The target is FMN dependent NADH:quinone oxidoreductase from Bacillales.

Target sequence: MKVLYINSNPKPLDQSFGLRLGRHFLNELSNQNENIEIETVNLYEENIPLIDADVLDAWGKLAAGLELSPSQVEKTTRMGEILEQFLSADMYVFNTPMWNLSYPPMLKAYIDNVVMAGKTFKYTENGPQGLLGEKTAVHIQSRGGVYSEGPAQSFEFTNGYLRGVMAFIGITDYHHVYTEGMAAAPDRAEDILDAARETASVLAKELVSAKRNA

Starting nanobody binder, numbered sequentially along its chain: QLQLQESGPGLVKPSETLSLTCTVSGGIFNHYFIYYSWIRQPPGKGLEWIGHISHKGSTDYNPSLENRVTISVDTSKNQFSLKLSSVTAADTAVYYCAREVFGGIGGPPSEYRGQGTLVTVSS

The predicted pose of the binder on its target:
Amino acid sequence: MKVLYINSNPKPLDQSFGLRLGRHFLNELSNQNENIEIETVNLYEENIPLIDADVLDAWGKLAAGLELSPSQVEKTTRMGEILEQFLSADMYVFNTPMWNLSYPPMLKAYIDNVVMAGKTFKYTENGPQGLLGEKTAVHIQSRGGVYSEGPAQSFEFTNGYLRGVMAFIGITDYHHVYTEGMAAAPDRAEDILDAARETASVLAKELVSAKRNA
Amino acid sequence: QLQLQESGPGLVKPSETLSLTCTVSGGIFNHYFIYYSWIRQPPGKGLEWIGHISHKGSTDYNPSLENRVTISVDTSKNQFSLKLSSVTAADTAVYYCAREVFGGIGGPPSEYRGQGTLVTVSS
Repeated sequence: MKVLYINSNPKPLDQSFGLRLGRHFLNELSNQNENIEIETVNLYEENIPLIDADVLDAWGKLAAGLELSPSQVEKTTRMGEILEQFLSADMYVFNTPMWNLSYPPMLKAYIDNVVMAGKTFKYTENGPQGLLGEKTAVHIQSRGGVYSEGPAQSFEFTNGYLRGVMAFIGITDYHHVYTEGMAAAPDRAEDILDAARETASVLAKELVSAKRNA
Repeated sequence: QLQLQESGPGLVKPSETLSLTCTVSGGIFNHYFIYYSWIRQPPGKGLEWIGHISHKGSTDYNPSLENRVTISVDTSKNQFSLKLSSVTAADTAVYYCAREVFGGIGGPPSEYRGQGTLVTVSS
């Protein structure tokens, strides 16, 4: 089983509850099956091209059979490599903080590279249909406030988006593990993280067991 | 200017192998977003997708044909080819090569299709 760990958090590990939670989840996966291959994509360290005017023009040129500039070749080749890597994995683990009620911008840049007609979804007479139905997605998240309940619940825009995009490309086996409220209760932050770690451990065991019995 | 040209024998005997080549000119041949396809249309019937190949040689075939089909690519000549083994009269069709471009925001892949070549399977 190949796991792609997609990290959108540029902080050092020791400065992020979310990264520590993600590390714990990956360790539990490896503990359950030492043959699991984990490949890491650090979105703030790697070249993740944005869809910009240069890329839009390049797609038009490709369709028309026209030549690309050297910059356009470089960008679109890298975009193709990102998609190929994404398609090669069985499980996706997205590690994301909540920044300004949403994701870090580099996560959106990555999503723009992997949502592609003819590769991760297709158009049918009944509308779009996802192509990745046998794959699994896990969303590992940290958030300083409490968004799972109470008055801030209506401002939780991250899980709905990622779950929706995963479903659009056919991934309905989607799991969310989060740690939240550490900013509001810093004296309890380690206890909050430990509870999230236990949730992550249970999920890791279930996901590895499900793949063995499939 | 982008052009796709099919070439190969127009007549093939039953049980033999149908072999076609497509030459692509006037555009980028090697790109992650480009796939090369073979499509056929038997007389009086609709289009049937046979399969496609990437410039790296990665293939995908119509399951109904996959046991008899080989698609290959020669990037040094900007060519890709079709071999269909053990042909019968049911394989008589107009055969098209095509260049598919994936990419863009939410749109279907674009397609540029060759003019087609009739291949007849007959004794």

All structures and binding outcomes here are computed predictions, with no measurements behind them.

## I28Y+F33L

Does the I28Y+F33L variant enhance binding to the target? No, it reduces predicted binding relative to the starting design. In the binder's CDR1 loop, position 28 trades the target's Leu68 for Glu67. Phe33 lies against the target's Trp59, Leu62, Met79, Gly80 and Met116, whereas leucine reaches only Leu62. An underfilled hydrophobic patch may be responsible, though this pair cannot separate the replacements.

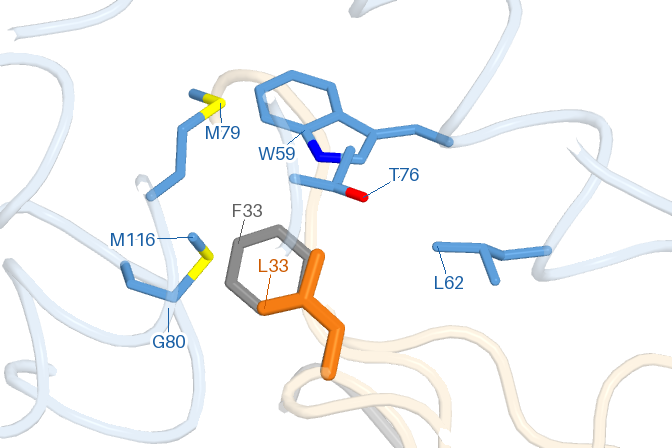
F33L near target Trp59, Leu62, Met79 and Met116, with the old side chain gray, the new one orange and target residues blue. Throughout, dashed lines are the polar contacts of just the one model drawn; the description keeps to bonds found in a majority of the models.

## F102N

Does F102N push the binder's affinity up or down? Neither direction, the prediction suggests. In CDR3, Phe102 rests on the target's Gly118 and Lys119. Asparagine instead meets Met116 and Ala117 and forms hydrogen bonds involving Trp59 and the Ala117 backbone. The binder's Tyr35 loses its hydrogen bond to Lys119, so gains and losses may cancel.

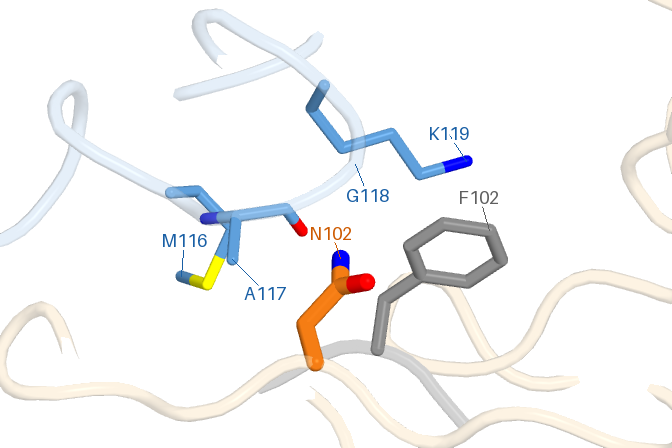
F102N beside target Met116, Ala117, Gly118 and Lys119.

## Y32R

Suppose Y32R is introduced: what happens to binding? It is predicted to weaken. Tyr32 in CDR1 lies along the target's Thr77, Gly80 and Glu81. Arginine cannot be placed reliably, so its contacts are unknown; a ring may suit this helical surface better than a long, charged chain.

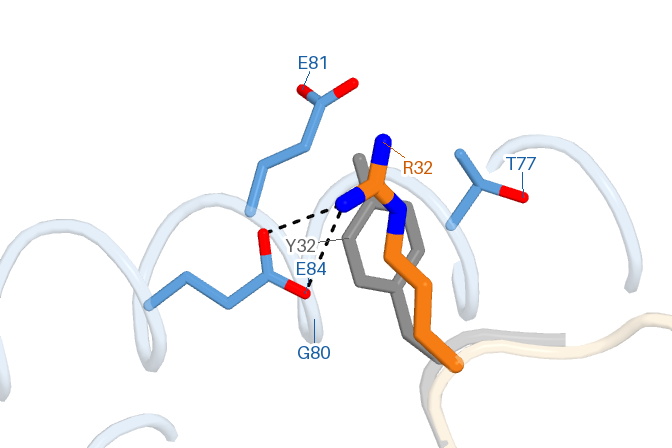
Y32R beside target Thr77, Gly80, Glu81 and Glu84.

## G106N

What happens to binding if we go with G106N? Predicted binding is roughly unchanged. The backbone of Gly106 in CDR3 hydrogen-bonds to the target's Tyr123, while asparagine only grazes that residue, suggesting the bond is dispensable.

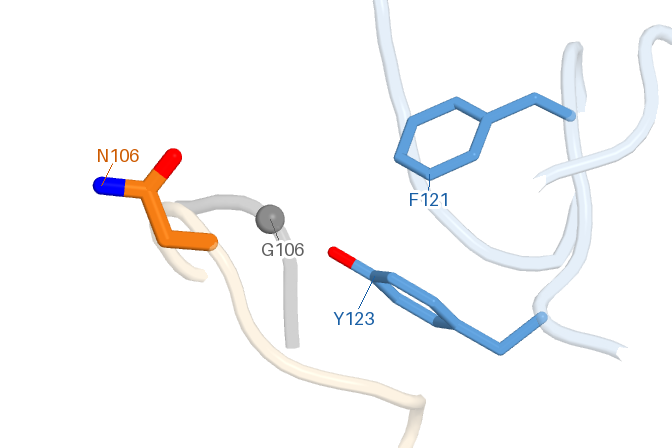
G106N beside target Phe121 and Tyr123.

## Y32H

Does the Y32H variant enhance binding? No, modelled binding is about the same. Histidine keeps the contact with the target's Gly80 but gives up Thr77 and Glu81. Since arginine fares worse, a flat ring over Gly80, which has no side chain in the way, may be what matters.

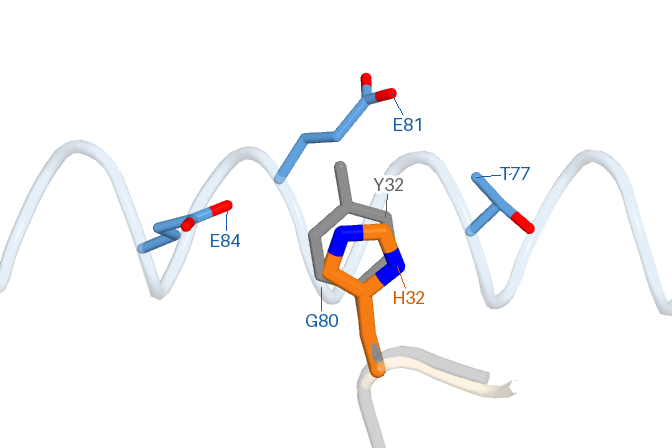
Y32H beside target Thr77, Gly80, Glu81 and Glu84.

## F102M

Would you expect F102M to move affinity up or down? Neither, by the computed result. Methionine keeps the target's Lys119, trades Gly118 for Leu83 and hydrogen-bonds through its backbone to Trp59. The binder's Gly103 gains a backbone bond to target Ala117, but losses elsewhere, including the salt bridge from binder Lys56 to target Glu84, may offset this.

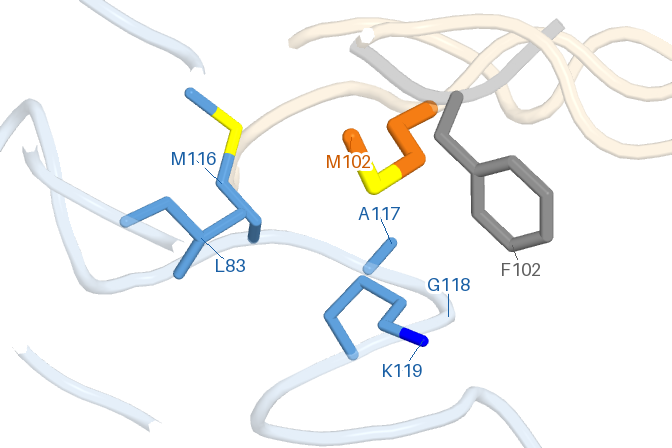
F102M beside target Leu83, Ala117, Gly118 and Lys119.

## R99E

If the binder carries R99E, what becomes of its binding? It is expected to weaken. Arg99 in CDR3 hydrogen-bonds to the backbone of the target's Leu62. The glutamate's position is uncertain, but a carboxylate cannot donate such a bond and reverses the charge, either of which could hurt.

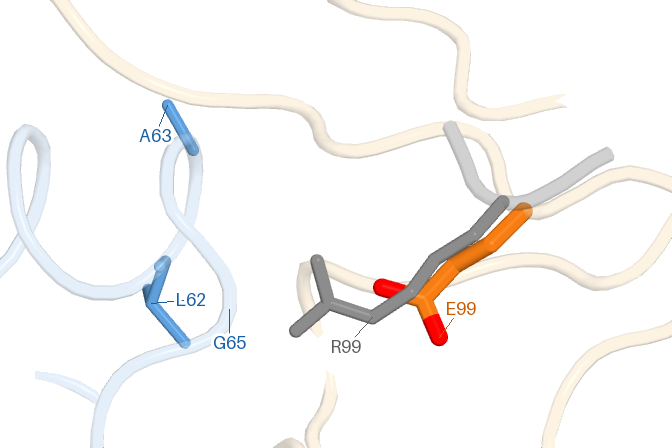
R99E beside target Leu62, Ala63 and Gly65.

## I28Y

What happens if we go with I28Y alone? Nothing much changes in predicted binding. Tyrosine keeps isoleucine's contact with the target's Leu68 and adds Glu67. Because this replacement is tolerated by itself, F33L is the likely cause of the loss in I28Y+F33L.

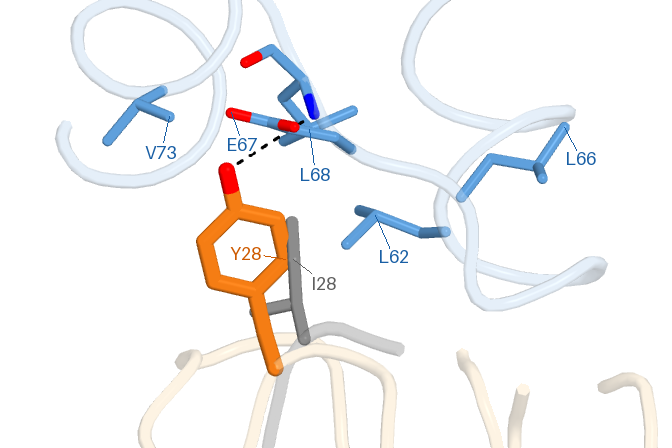
I28Y beside target Leu62, Glu67 and Leu68.

## V101Y

Does the V101Y variant strengthen binding? No, it reduces computed binding. Val101 in CDR3 nestles against the target's Leu62 and Ala63. No dependable placement emerges for tyrosine, which may be too bulky for a spot so close to the helix.

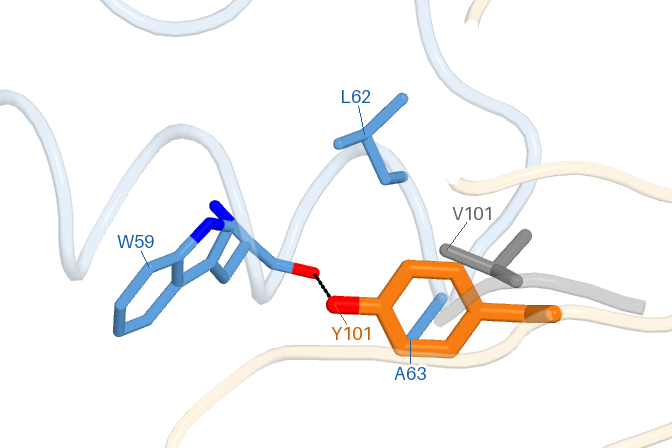
V101Y beside target Trp59, Leu62 and Ala63.

## R99Y

Does R99Y send affinity up or down? Down, and by a large margin in the prediction. Arginine's hydrogen bond to the target's Leu62 backbone gives way to an arrangement too uncertain to interpret. A rigid, neutral ring may be a poor substitute for its flexible, positive side chain.

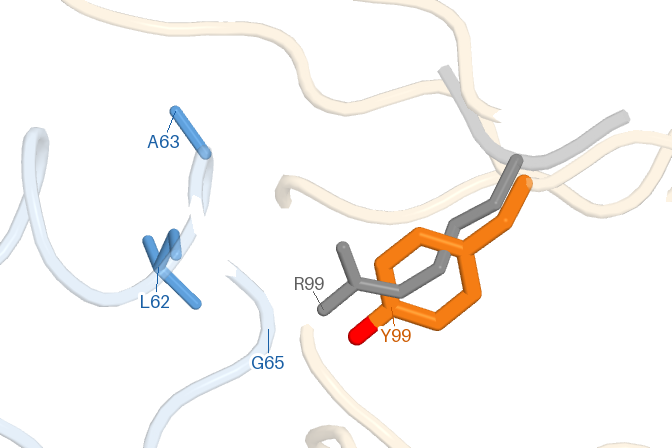
R99Y beside target Leu62, Ala63 and Gly65.

## G26S+R99N

Suppose G26S+R99N is introduced: how does binding respond? It weakens in the model, so the starting design remains the best design so far. Gly26 in CDR1 only brushes the target's Gly65, and neither new residue is placed with confidence. Asparagine may be too short for arginine's bond to target Leu62, though G26S could also contribute.

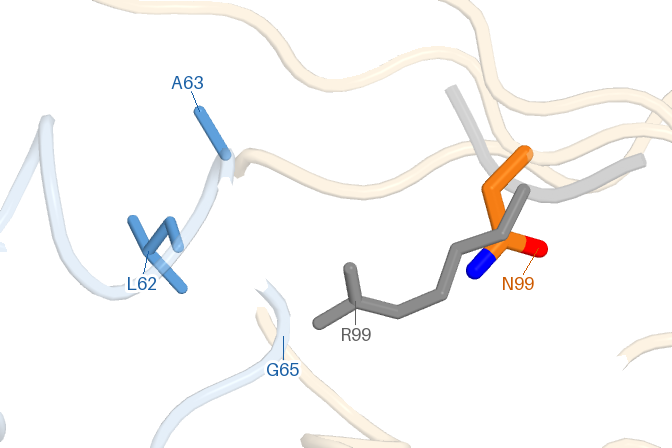
R99N beside target Leu62, Ala63 and Gly65.

## G104I+G107N

What happens to binding with G104I+G107N? It is predicted to improve, and both CDR3 replacements are carried forward. Gly104 hardly reaches the target's Trp59, whereas isoleucine settles against Ile51, Trp59 and Met116. Position 107 stays peripheral, moving from near target Ala117 and Tyr123 toward Leu56 and Trp59. The binder's Phe102 and Gly103 gain backbone hydrogen bonds to target Trp59 and Ala117, respectively. Burying hydrophobic surface is a plausible reason, though neither replacement is tested alone.

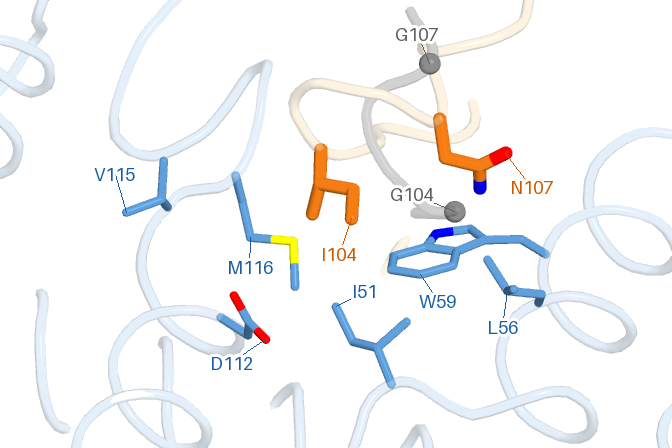
G104I+G107N near target Ile51, Leu56, Trp59 and Met116, with the old binder laid onto the new pose.

## G27L

Does adding G27L enhance binding? No, predicted binding falls below that of the best design so far. Glycine and leucine at this CDR1 position both merely skim the target's Gly65, so the contacts do not explain the loss.

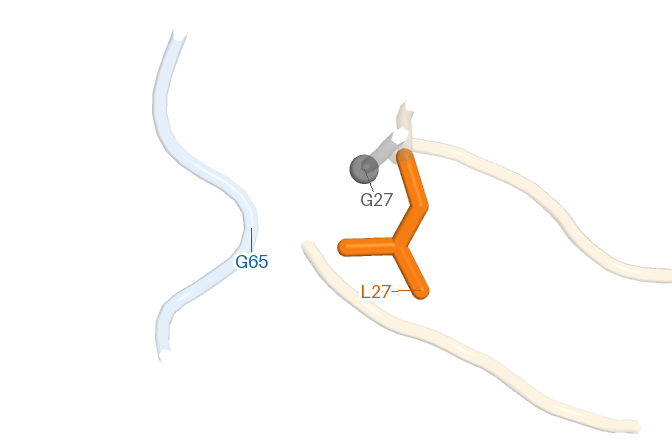
G27L beside target Gly65.

## R99Y with Ile104 and Asn107

Which way does R99Y push affinity once G104I+G107N is in place? Far down, the prediction says. Tyrosine keeps a hydrogen bond to the target's Leu62 backbone, while the binder's Phe102 loses its bond to target Trp59. Bonding to Leu62 therefore seems insufficient, and arginine's charge or shape may matter too.

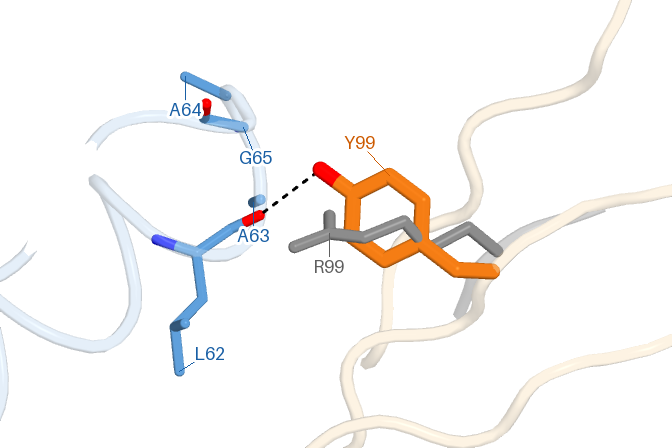
R99Y beside target Leu62, Ala63, Ala64 and Gly65.

## F102L

Suppose F102L is introduced: what does binding do? It is expected to improve, and this variant becomes the best design so far. Leucine keeps the backbone bond to the target's Trp59 and the contact with Lys119, and adds Gly118. The binder's Asp60 also gains a salt bridge to Lys119. A compact, branched side chain may fit better here, although asparagine and methionine are tested only in the starting design, so the comparison is indirect.

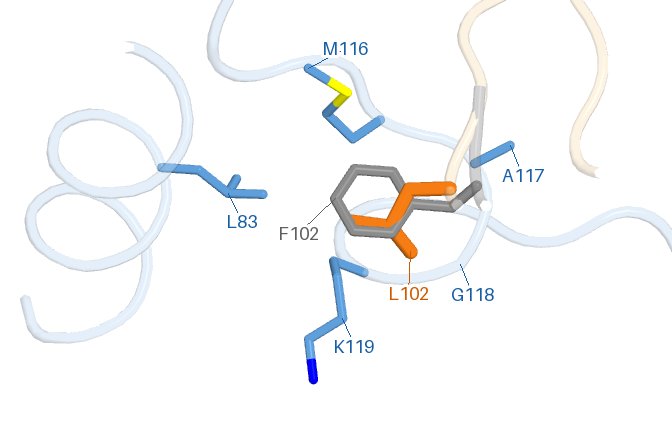
F102L beside target Met116, Ala117, Gly118 and Lys119.

## I104W

What happens if we go with I104W? Modelled binding improves, and the replacement is kept. Tryptophan retains isoleucine's contacts with the target's Ile51, Trp59 and Met116 and extends to Leu56, so its broad ring probably covers this hydrophobic patch more fully. Meanwhile, the binder's Tyr32 shifts from target Thr77 and Glu81 to Leu83 and Glu84, hydrogen-bonding to the latter, and binder Phe33 loses touch with target Leu62.

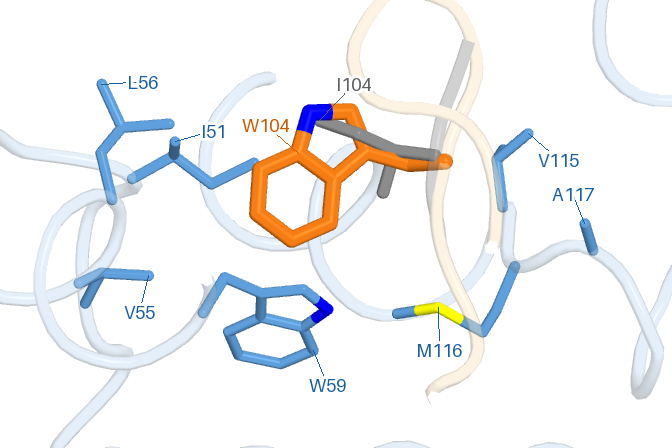
I104W beside target Ile51, Leu56, Trp59 and Met116.

## What the target wants

The best design overall carries F102L+G104W+G107N relative to the start. It is predicted to bind far better, with a confidently modelled interface.

Final sequence: QLQLQESGPGLVKPSETLSLTCTVSGGIFNHYFIYYSWIRQPPGKGLEWIGHISHKGSTDYNPSLENRVTISVDTSKNQFSLKLSSVTAADTAVYYCAREVLGWIGNPPSEYRGQGTLVTVSS

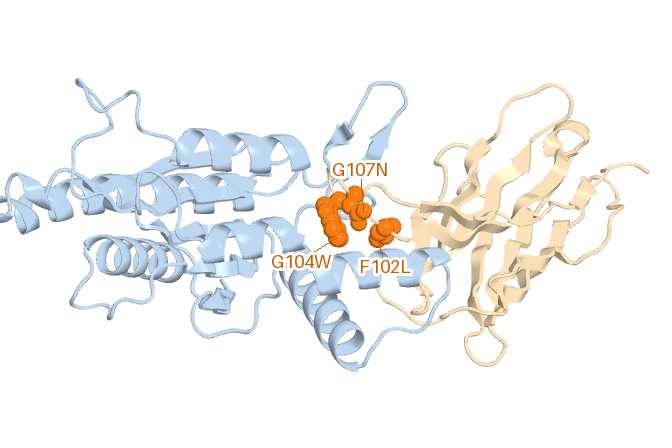
The final complex, with the target pale blue, the binder pale orange and side chains that differ from the start as orange spheres.

The predictions favor a binder that covers the hydrophobic surface around the target's Trp59 and Met116, using phenylalanine at binder position 33, leucine at 102 and a large hydrophobic side chain, best of those tried tryptophan, at 104. Backbone hydrogen bonds from binder positions 102 and 103 accompany this packing. They also favor arginine at 99, a small side chain such as valine at 101 and a ring at 32, while positions 28 and 106 tolerate the replacements tried. They argue against replacing the binder's Arg99, shrinking Phe33, or putting arginine at 32, tyrosine at 101 or leucine at 27.